# Minibinder variants against a Bacillales DnaD domain-containing protein

Target, a DnaD domain-containing protein from Bacillales: MRDPKRIPRILTLLFKIWEQQPDLRFNQLVQNLQALYSQQNNNFGKRNFYEKDGEITYQNYYIDLFYLEDDQWEQFLRNYWSGIEEKLQEREKQITPEVIDEIVLLFIEAGMNETEVTDFLKESIRLFLKKESKWLTIDALIIAIKTLSLTERKELVEKIKRI

Starting minibinder: MFEIIEALLKPIEKLEEKGAYKRAAKFAKGAKLLAKIIKLKLEPEAEESDDEDAEEELEELEDFIEELEELEEEYEEKVKELEKKQ

Predicted structure:
Amino acid sequence: MRDPKRIPRILTLLFKIWEQQPDLRFNQLVQNLQALYSQQNNNFGKRNFYEKDGEITYQNYYIDLFYLEDDQWEQFLRNYWSGIEEKLQEREKQITPEVIDEIVLLFIEAGMNETEVTDFLKESIRLFLKKESKWLTIDALIIAIKTLSLTERKELVEKIKRI
Amino acid sequence: MFEIIEALLKPIEKLEEKGAYKRAAKFAKGAKLLAKIIKLKLEPEAEESDDEDAEEELEELEDFIEELEELEEEYEEKVKELEKKQ
Repeated sequence: MRDPKRIPRILTLLFKIWEQQPDLRFNQLVQNLQALYSQQNNNFGKRNFYEKDGEITYQNYYIDLFYLEDDQWEQFLRNYWSGIEEKLQEREKQITPEVIDEIVLLFIEAGMNETEVTDFLKESIRLFLKKESKWLTIDALIIAIKTLSLTERKELVEKIKRI
Repeated sequence: MFEIIEALLKPIEKLEEKGAYKRAAKFAKGAKLLAKIIKLKLEPEAEESDDEDAEEELEELEDFIEELEELEEEYEEKVKELEKKQ
């Protein structure tokens, strides 16, 4: 008897993968994943067939994973998700308190005072959002940027990531 | 996107008019880093969206980042030129 706990594991992996490609219809997603599995595994499940259009015969194919065991499918989905997750984590590592400090210092070196830098950052972020932001306290956070502790700067970075 | 691009370019133009090329290079670099942070935030949203406008804004931002990089380099070369003439 197969482990029933595999069901939520597989469905969770599929859900996470689909969320990253929400414009795909479900059957497009499944077909793409099946094709990739087959390609990575010596064309496992690939079935060729012929179609006629008038007098013209042409070859087509589909992927048949009927005999693939669920533990192999689960491992494939886990590997696929792991690659996506790594890419997302690399993006978030680039938004750090040190980068914020560098930007502030560059603007100060360009001749701005602390108030001008704060107002400029606030206006730039406001224009990007094009609406009232959950960053209503952005002025307070940016004005205090030079006085922020390491913990407080990490909190600012987390707020920027959530925009 | 035009509004944020204009907001970032206007101070650079003023510094260039004053001949303050070292400060213009610093501002261009700061603006480039800020634009890159905005890009990092925009990319996931554009990938999740059917919105052509979001994709177009991302392309405009990428072009602008390239422009800021070119300006930074141009102003740094201008500073080196002026220092040699002294």

All structures, and all calls on whether binding rose, fell or held, were computed rather than measured.

## 1. Positions 7, 27 and 42

The first variant had valine in place of Ala7, aspartate in place of Phe27 and phenylalanine in place of Leu42. Phe27 had rested against target Phe107, Ala110, Met112 and Phe120, Ala7 had grazed target Phe120 and Leu127, and Leu42 had no consistent partner. Predicted affinity fell far below that of the starting design, which remained the working design. No reliable pose emerged. Burying a charge in Phe27's hydrophobic patch was a plausible cause, though untested alone.

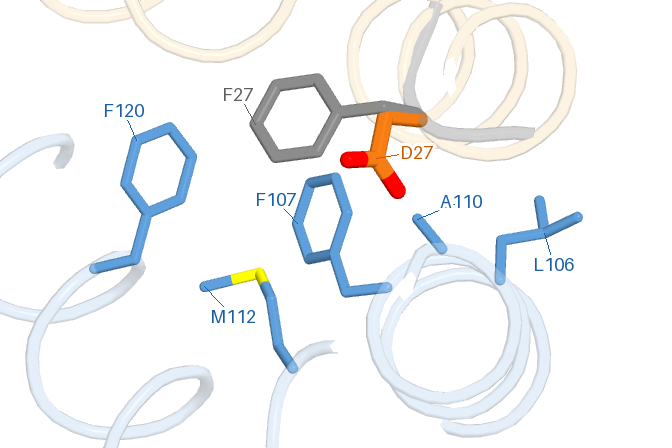
Aspartate in place of Phe27, overlaid on the earlier pose near target Phe107, Met112 and Phe120, with the old side chain gray, the new one orange and target residues blue. In every panel, a dashed line is a polar contact in that particular model; the text goes by what most predictions agree on, which may be fewer bonds.

## 2. Positions 7, 26 and 43

This variant had lysine in place of Ala7, glutamine in place of Lys26 and leucine in place of Glu43. Ala7 had lain at the interface's edge, Lys26 had touched target Ala110 and formed a salt bridge with Glu109, and Glu43 had paired with target Arg91. The set appeared to compromise modelled binding and was dropped. The pose was uncertain, possibly because neither salt bridge could form.

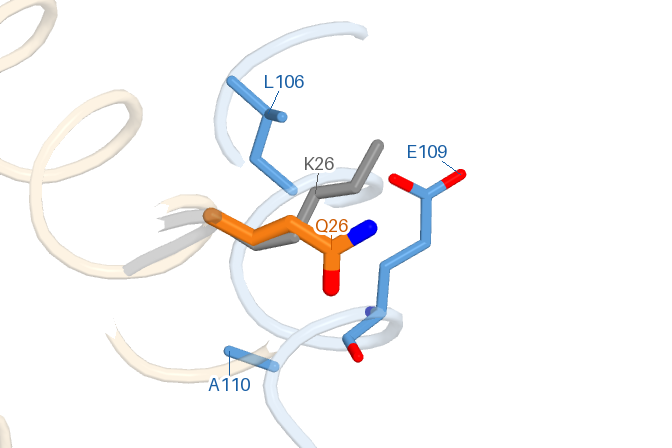
Glutamine in place of Lys26, overlaid on the earlier pose near target Leu106, Glu109 and Ala110.

## 3. Position 26

Glutamine in place of Lys26, the helix 2 partner of target Glu109, was tried alone. The computed call was that binding went down, and lysine stayed. No dependable pose was found. Glutamine is polar but uncharged, so the loss suggested that a positive charge mattered here.

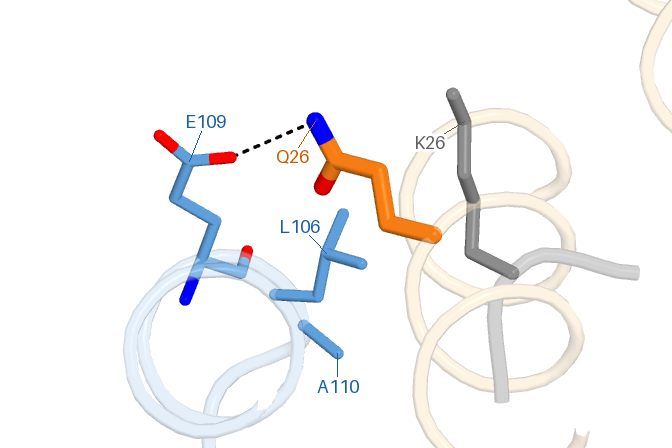
Glutamine in place of Lys26, beside target Leu106, Glu109 and Ala110.

## 4. Positions 3, 31 and 42

The replacements were arginine in place of Glu3, arginine in place of Ala31 and glutamine in place of Leu42. Glu3 had leaned on target Leu127, Ala31 had brushed target Phe107, and Leu42 had no regular contact. The variant was predicted to bind much less tightly and was discarded. It could not be placed with confidence. A long, charged side chain at 31 may have crowded the aromatic patch, but its effect was not isolated.

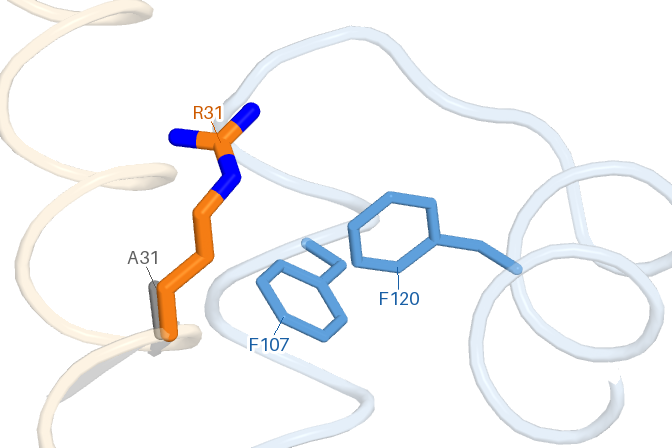
Arginine in place of Ala31, overlaid on the earlier pose near target Phe107 and Phe120.

## 5. Position 23

This variant had asparagine in place of Arg23, which had lain against target Ala110 and Gly111. The complex was expected to be less stable, so arginine was kept. With no trustworthy pose, the reason was unclear, though the shorter asparagine may have covered this helix end less well.

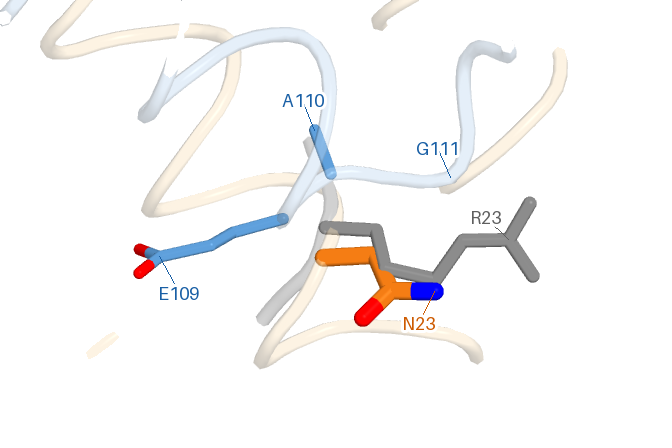
Asparagine in place of Arg23, near target Glu109, Ala110 and Gly111.

## 6. Position 33

Lysine went in place of Leu33, which had contacted target Glu102 and Ile103. The variant was classed as roughly preserving predicted affinity and was not adopted. Lys33 kept both contacts, reached target Leu106 and formed a salt bridge with Glu102, while binder Glu47 paired with target Lys87. Lysine's carbon chain probably stood in for leucine, and exposed salt bridges often add little.

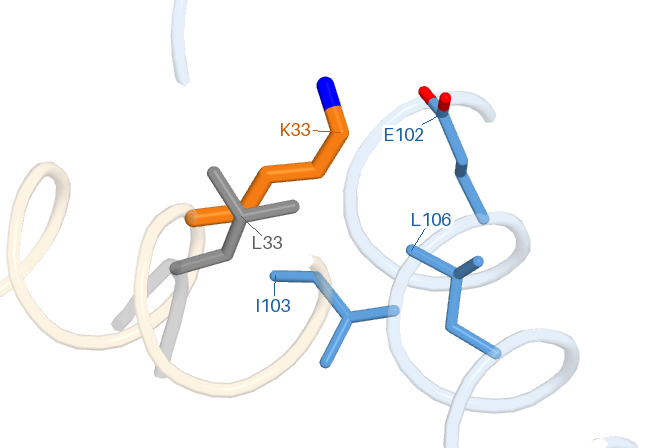
Lysine in place of Leu33, with target Glu102, Ile103 and Leu106.

## 7. Position 38

Valine went in place of Ile38, a neighbour of target Phe128. Predicted affinity was about level with the working design, which stood. Val38 touched target Phe128 and Trp135, and binder Lys26 picked up target Leu106. Either branched hydrophobic residue seemed adequate.

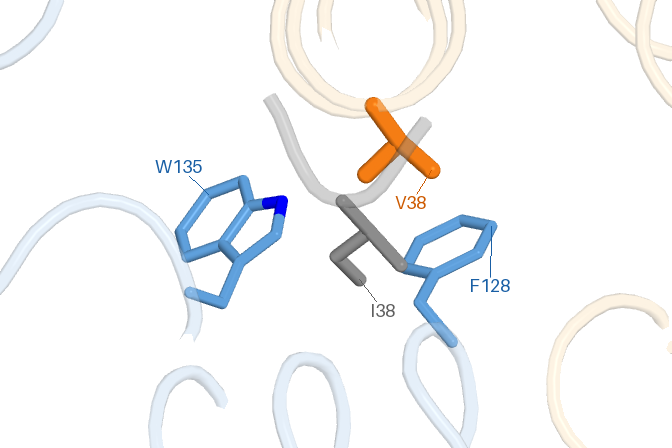
Valine in place of Ile38, with target Phe128 and Trp135.

## 8. Position 57

This variant had lysine in place of Glu57, a helix 3 residue with no lasting target contact. The replacement appeared neutral in the model and was not kept. Lys57 found no partner either, which probably explained why reversing the charge mattered so little.

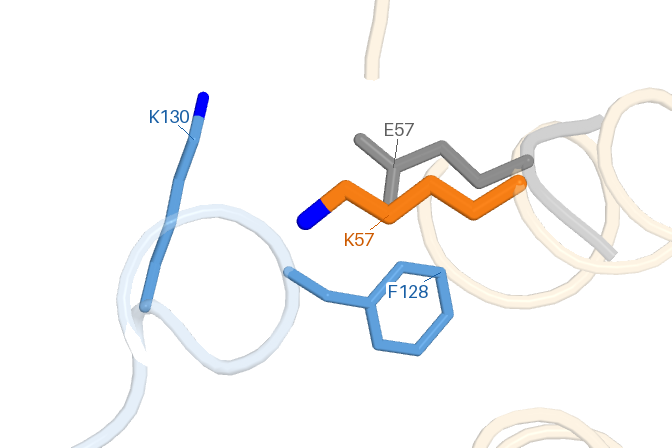
Lysine in place of Glu57, near target Phe128 and Lys130, with the old binder overlaid on the new pose.

## 9. Position 8

Lysine went in place of Leu8, which had sat on target Phe120 from helix 1. Computed binding came out about flat, and leucine stayed. The pose shifted: Lys8 had no stable partner, binder Ile4 left target Ser124 and Phe128, and binder Phe27 reached target Leu156. The rearrangement may have offset the lost contacts.

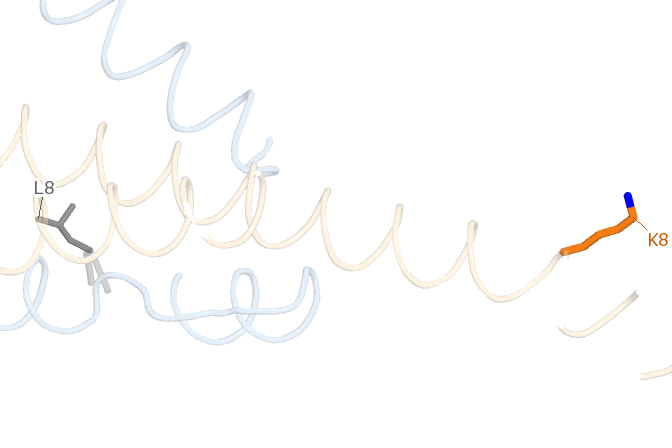
Lysine in place of Leu8, with the old binder overlaid on the new pose and no target residue close enough to draw.

## 10. Positions 4, 48 and 53

This variant had leucine in place of Ile4, phenylalanine in place of Glu48 and glutamate in place of Asp53. Ile4 had touched target Ser124, Leu127 and Phe128, Glu48 had skimmed target Asp23, and Asp53 had no steady partner. The variant was predicted to bind more tightly and became the working design.

Leu4 kept only target Ser124, Phe48 settled against target Ile84, and Glu53 just reached target Lys131. Binder Lys41 also met target Phe128, and binder Glu47 paired with target Lys87. New hydrophobic contact at the end of helix 2 may have helped, but the replacements could not be credited separately.

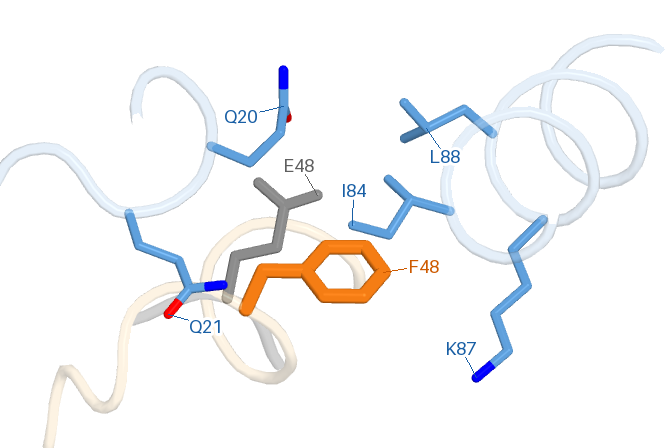
Phenylalanine in place of Glu48, near target Gln21, Ile84 and Lys87, with the old binder overlaid on the new pose.

## 11. Positions 3, 15 and 54

The replacements were arginine in place of Glu3, tyrosine in place of Leu15 and threonine in place of Ala54. Glu3 had lightly touched target Leu127 and Lys130, Leu15 had grazed target Ala110, and Ala54 had no consistent contact. The modelled complex was less stable, and the variant was set aside.

Arg3 lay on target Leu127, Tyr15 met target Ala110 and hydrogen-bonded to its backbone, and Thr54 remained unengaged. Binder Lys41 lost target Phe128. These contacts did not clearly explain the decline.

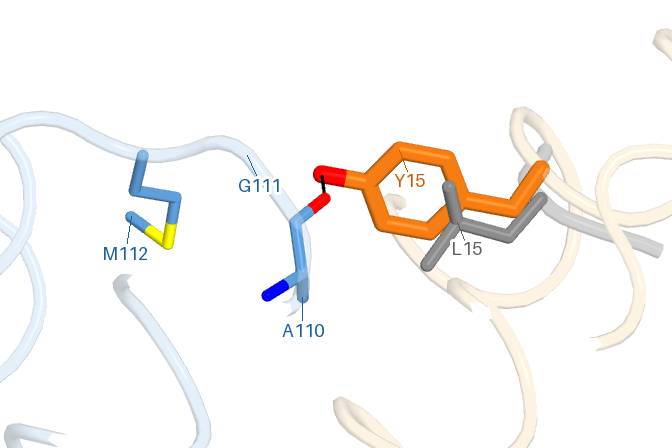
Tyrosine in place of Leu15, with target Ala110, Gly111 and Met112.

## 12. Position 41

Isoleucine went in place of Lys41, which had formed a salt bridge with target Glu92 and leaned on Phe128. The replacement was rated affinity-enhancing in the prediction and was carried forward.

Ile41 nestled against target Phe128 and Ile138. Binder Pro44 gained target Trp135, and binder Phe48 gained target Tyr80, including a backbone hydrogen bond. Binder Glu43 and Glu47 lost their salt bridges to target Arg91. Filling this hydrophobic site apparently outweighed the lost charge pairs.

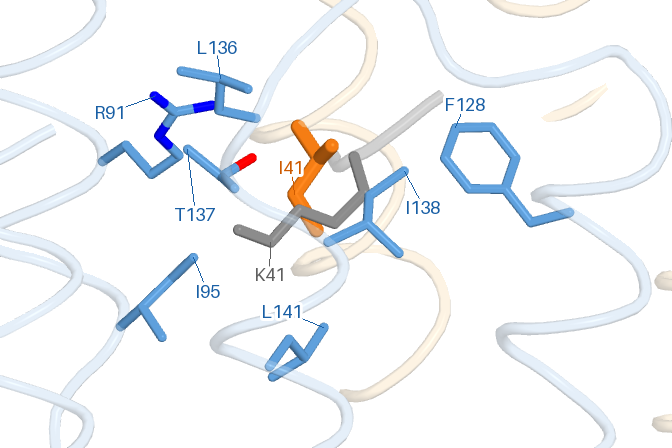
Isoleucine in place of Lys41, among target Arg91, Ile95, Phe128 and Ile138.

## 13. Positions 23, 44 and 45

This variant had asparagine in place of Arg23, isoleucine in place of Pro44 and isoleucine in place of Glu45. Arg23 had touched target Ala110, the other two had touched target Trp135, and Glu45 had also paired with target Lys131. Predicted affinity diminished, and the working design stood.

Asn23 still met target Ala110, Ile44 lay against target Leu88 and Arg91, and Ile45 kept Trp135 without the salt bridge. Binder Phe48 left target Tyr80 and Gly83 and gained Gln20. Asn23 had already fared poorly alone, so the isoleucines were not necessarily responsible.

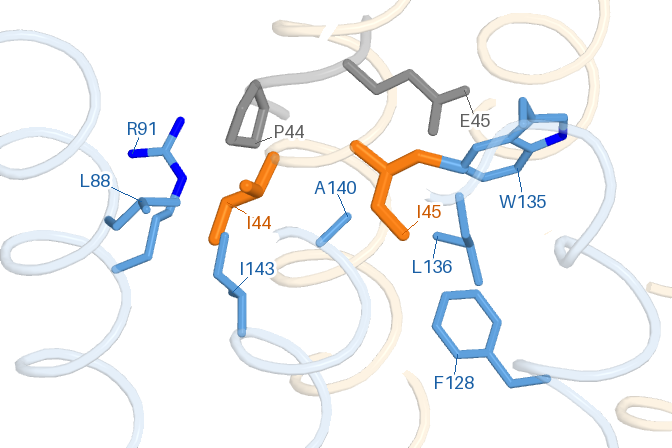
Isoleucines in place of Pro44 and Glu45, near target Leu88, Arg91 and Trp135.

## 14. Positions 4, 33 and 48

The replacements were isoleucine in place of Leu4, lysine in place of Leu33 and glutamate in place of Phe48. Leu4 had contacted target Ser124, and Leu33 target Glu102 and Ile103. Phe48 had covered target Tyr80, Gly83 and Ile84. The combination appeared to weaken computed binding and was dropped.

Ile4 kept its contact, and Lys33 again added target Leu106 and a salt bridge to Glu102. Glu48 touched target Gln21 and paired with Lys87, while binder Glu57 lost target Lys131. Since Lys33 had been neutral earlier, lost hydrophobic contact at 48 was the likeliest cause, though not an isolated one.

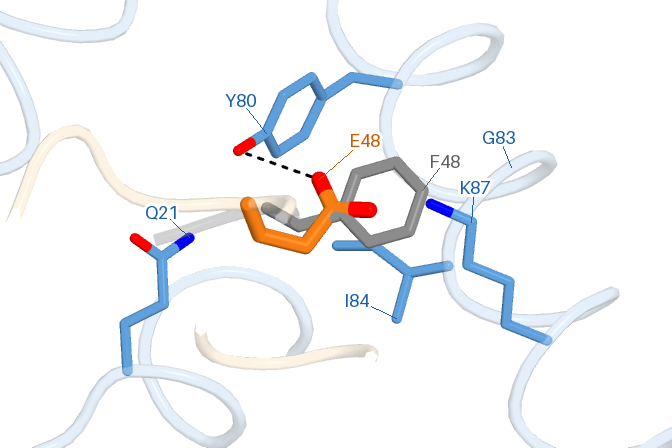
Glutamate in place of Phe48, near target Gln21, Tyr80, Ile84 and Lys87.

## 15. Position 29

Arginine went in place of Lys29, which had rested on target Leu106. The predicted call was roughly unchanged binding, and lysine was retained. Arg29 kept that contact and added a salt bridge to target Glu102. As at position 33, pairing with this glutamate seemed to bring little.

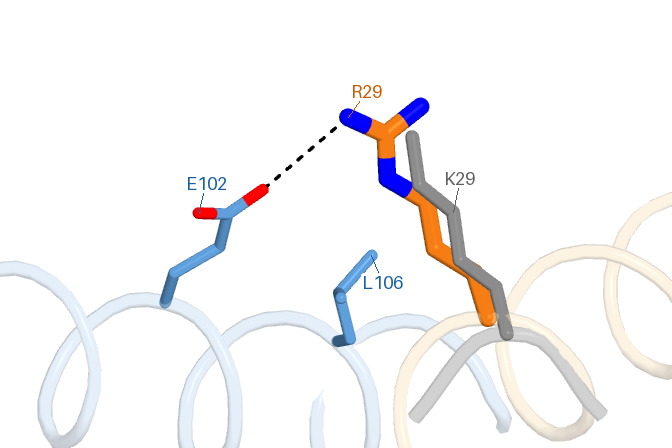
Arginine in place of Lys29, with target Glu102 and Leu106.

## 16. Position 48

Isoleucine went in place of Phe48, which had contacted target Tyr80, Gly83 and Ile84 and made a backbone hydrogen bond with Tyr80. This was predicted to leave the binder gripping more tightly, and the variant became the working design.

Ile48 lay against target Gln20, Gln21 and Ile84, with a backbone hydrogen bond to Gln21. Binder Ile41 gained target Ile143, Ala144 and a backbone hydrogen bond with Arg91, while binder Pro44 lost target Trp135. The smaller hydrophobic residue may have let helix 2 seat more closely.

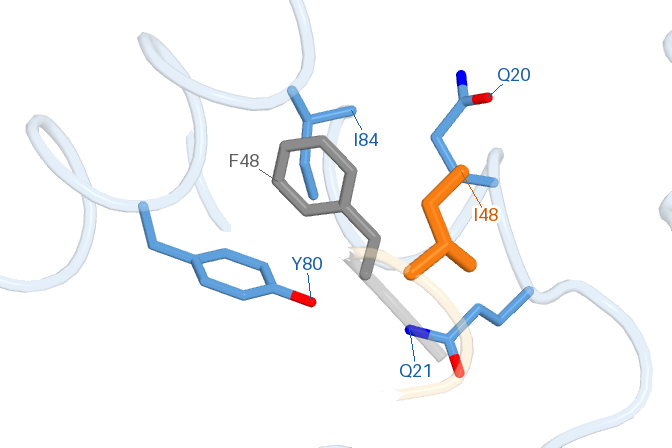
Isoleucine in place of Phe48, near target Gln20, Gln21, Tyr80 and Ile84, with the old binder overlaid on the new pose.

## 17. Position 53

This variant had lysine in place of Glu53, which by then formed a salt bridge with target Lys131. The complex was expected to be less stable, so glutamate stayed. Lys53 had no steady partner, and binder Ile41 lost target Ile95. Turning an attractive pair into like charges probably accounted for the drop.

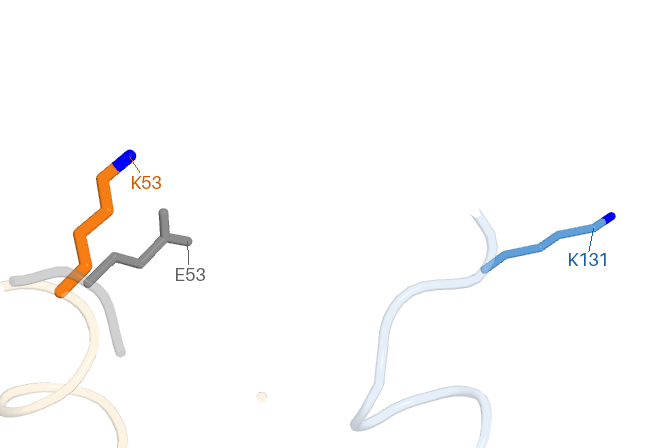
Lysine in place of Glu53, near target Lys131.

## Final design

The best design was variant 16, with leucine in place of Ile4, isoleucine in place of Lys41, isoleucine in place of Glu48 and glutamate in place of Asp53. It was predicted to bind far better than the start, with a confidently modelled interface.

Final sequence: MFELIEALLKPIEKLEEKGAYKRAAKFAKGAKLLAKIIKLILEPEAEISDDEEAEEELEELEDFIEELEELEEEYEEKVKELEKKQ

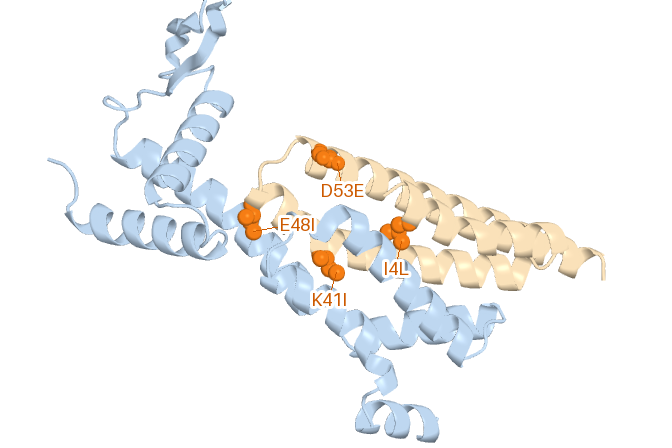
The final complex, with the target pale blue, the binder pale orange and side chains that differ from the start as orange spheres.

## What the predictions favored

The predictions favored a hydrophobic face along binder helix 2. Phe27 covered target Phe107, Met112 and Phe120, Ile41 filled the site lined by target Ile95, Phe128 and Ile143, and Ile48 sat between target Gln21 and Ile84. Isoleucine did better than lysine at 41 and phenylalanine at 48. Binder Leu34, Ile37 and Leu40 contributed contacts but were never varied.

Around that face, the models preferred arginine at 23, a positive charge at 26 for target Glu109 and a negative charge at 53 for target Lys131. Binder Glu45 and Glu47 ended up paired with target Arg91 and Lys87. Added salt bridges to target Glu102 brought no clear predicted gain.

The replacements to avoid on this evidence were asparagine at 23, glutamine at 26 and lysine at 53. Charged residues at 27, 31 and 48 also looked unfavorable, though they were introduced only in combinations.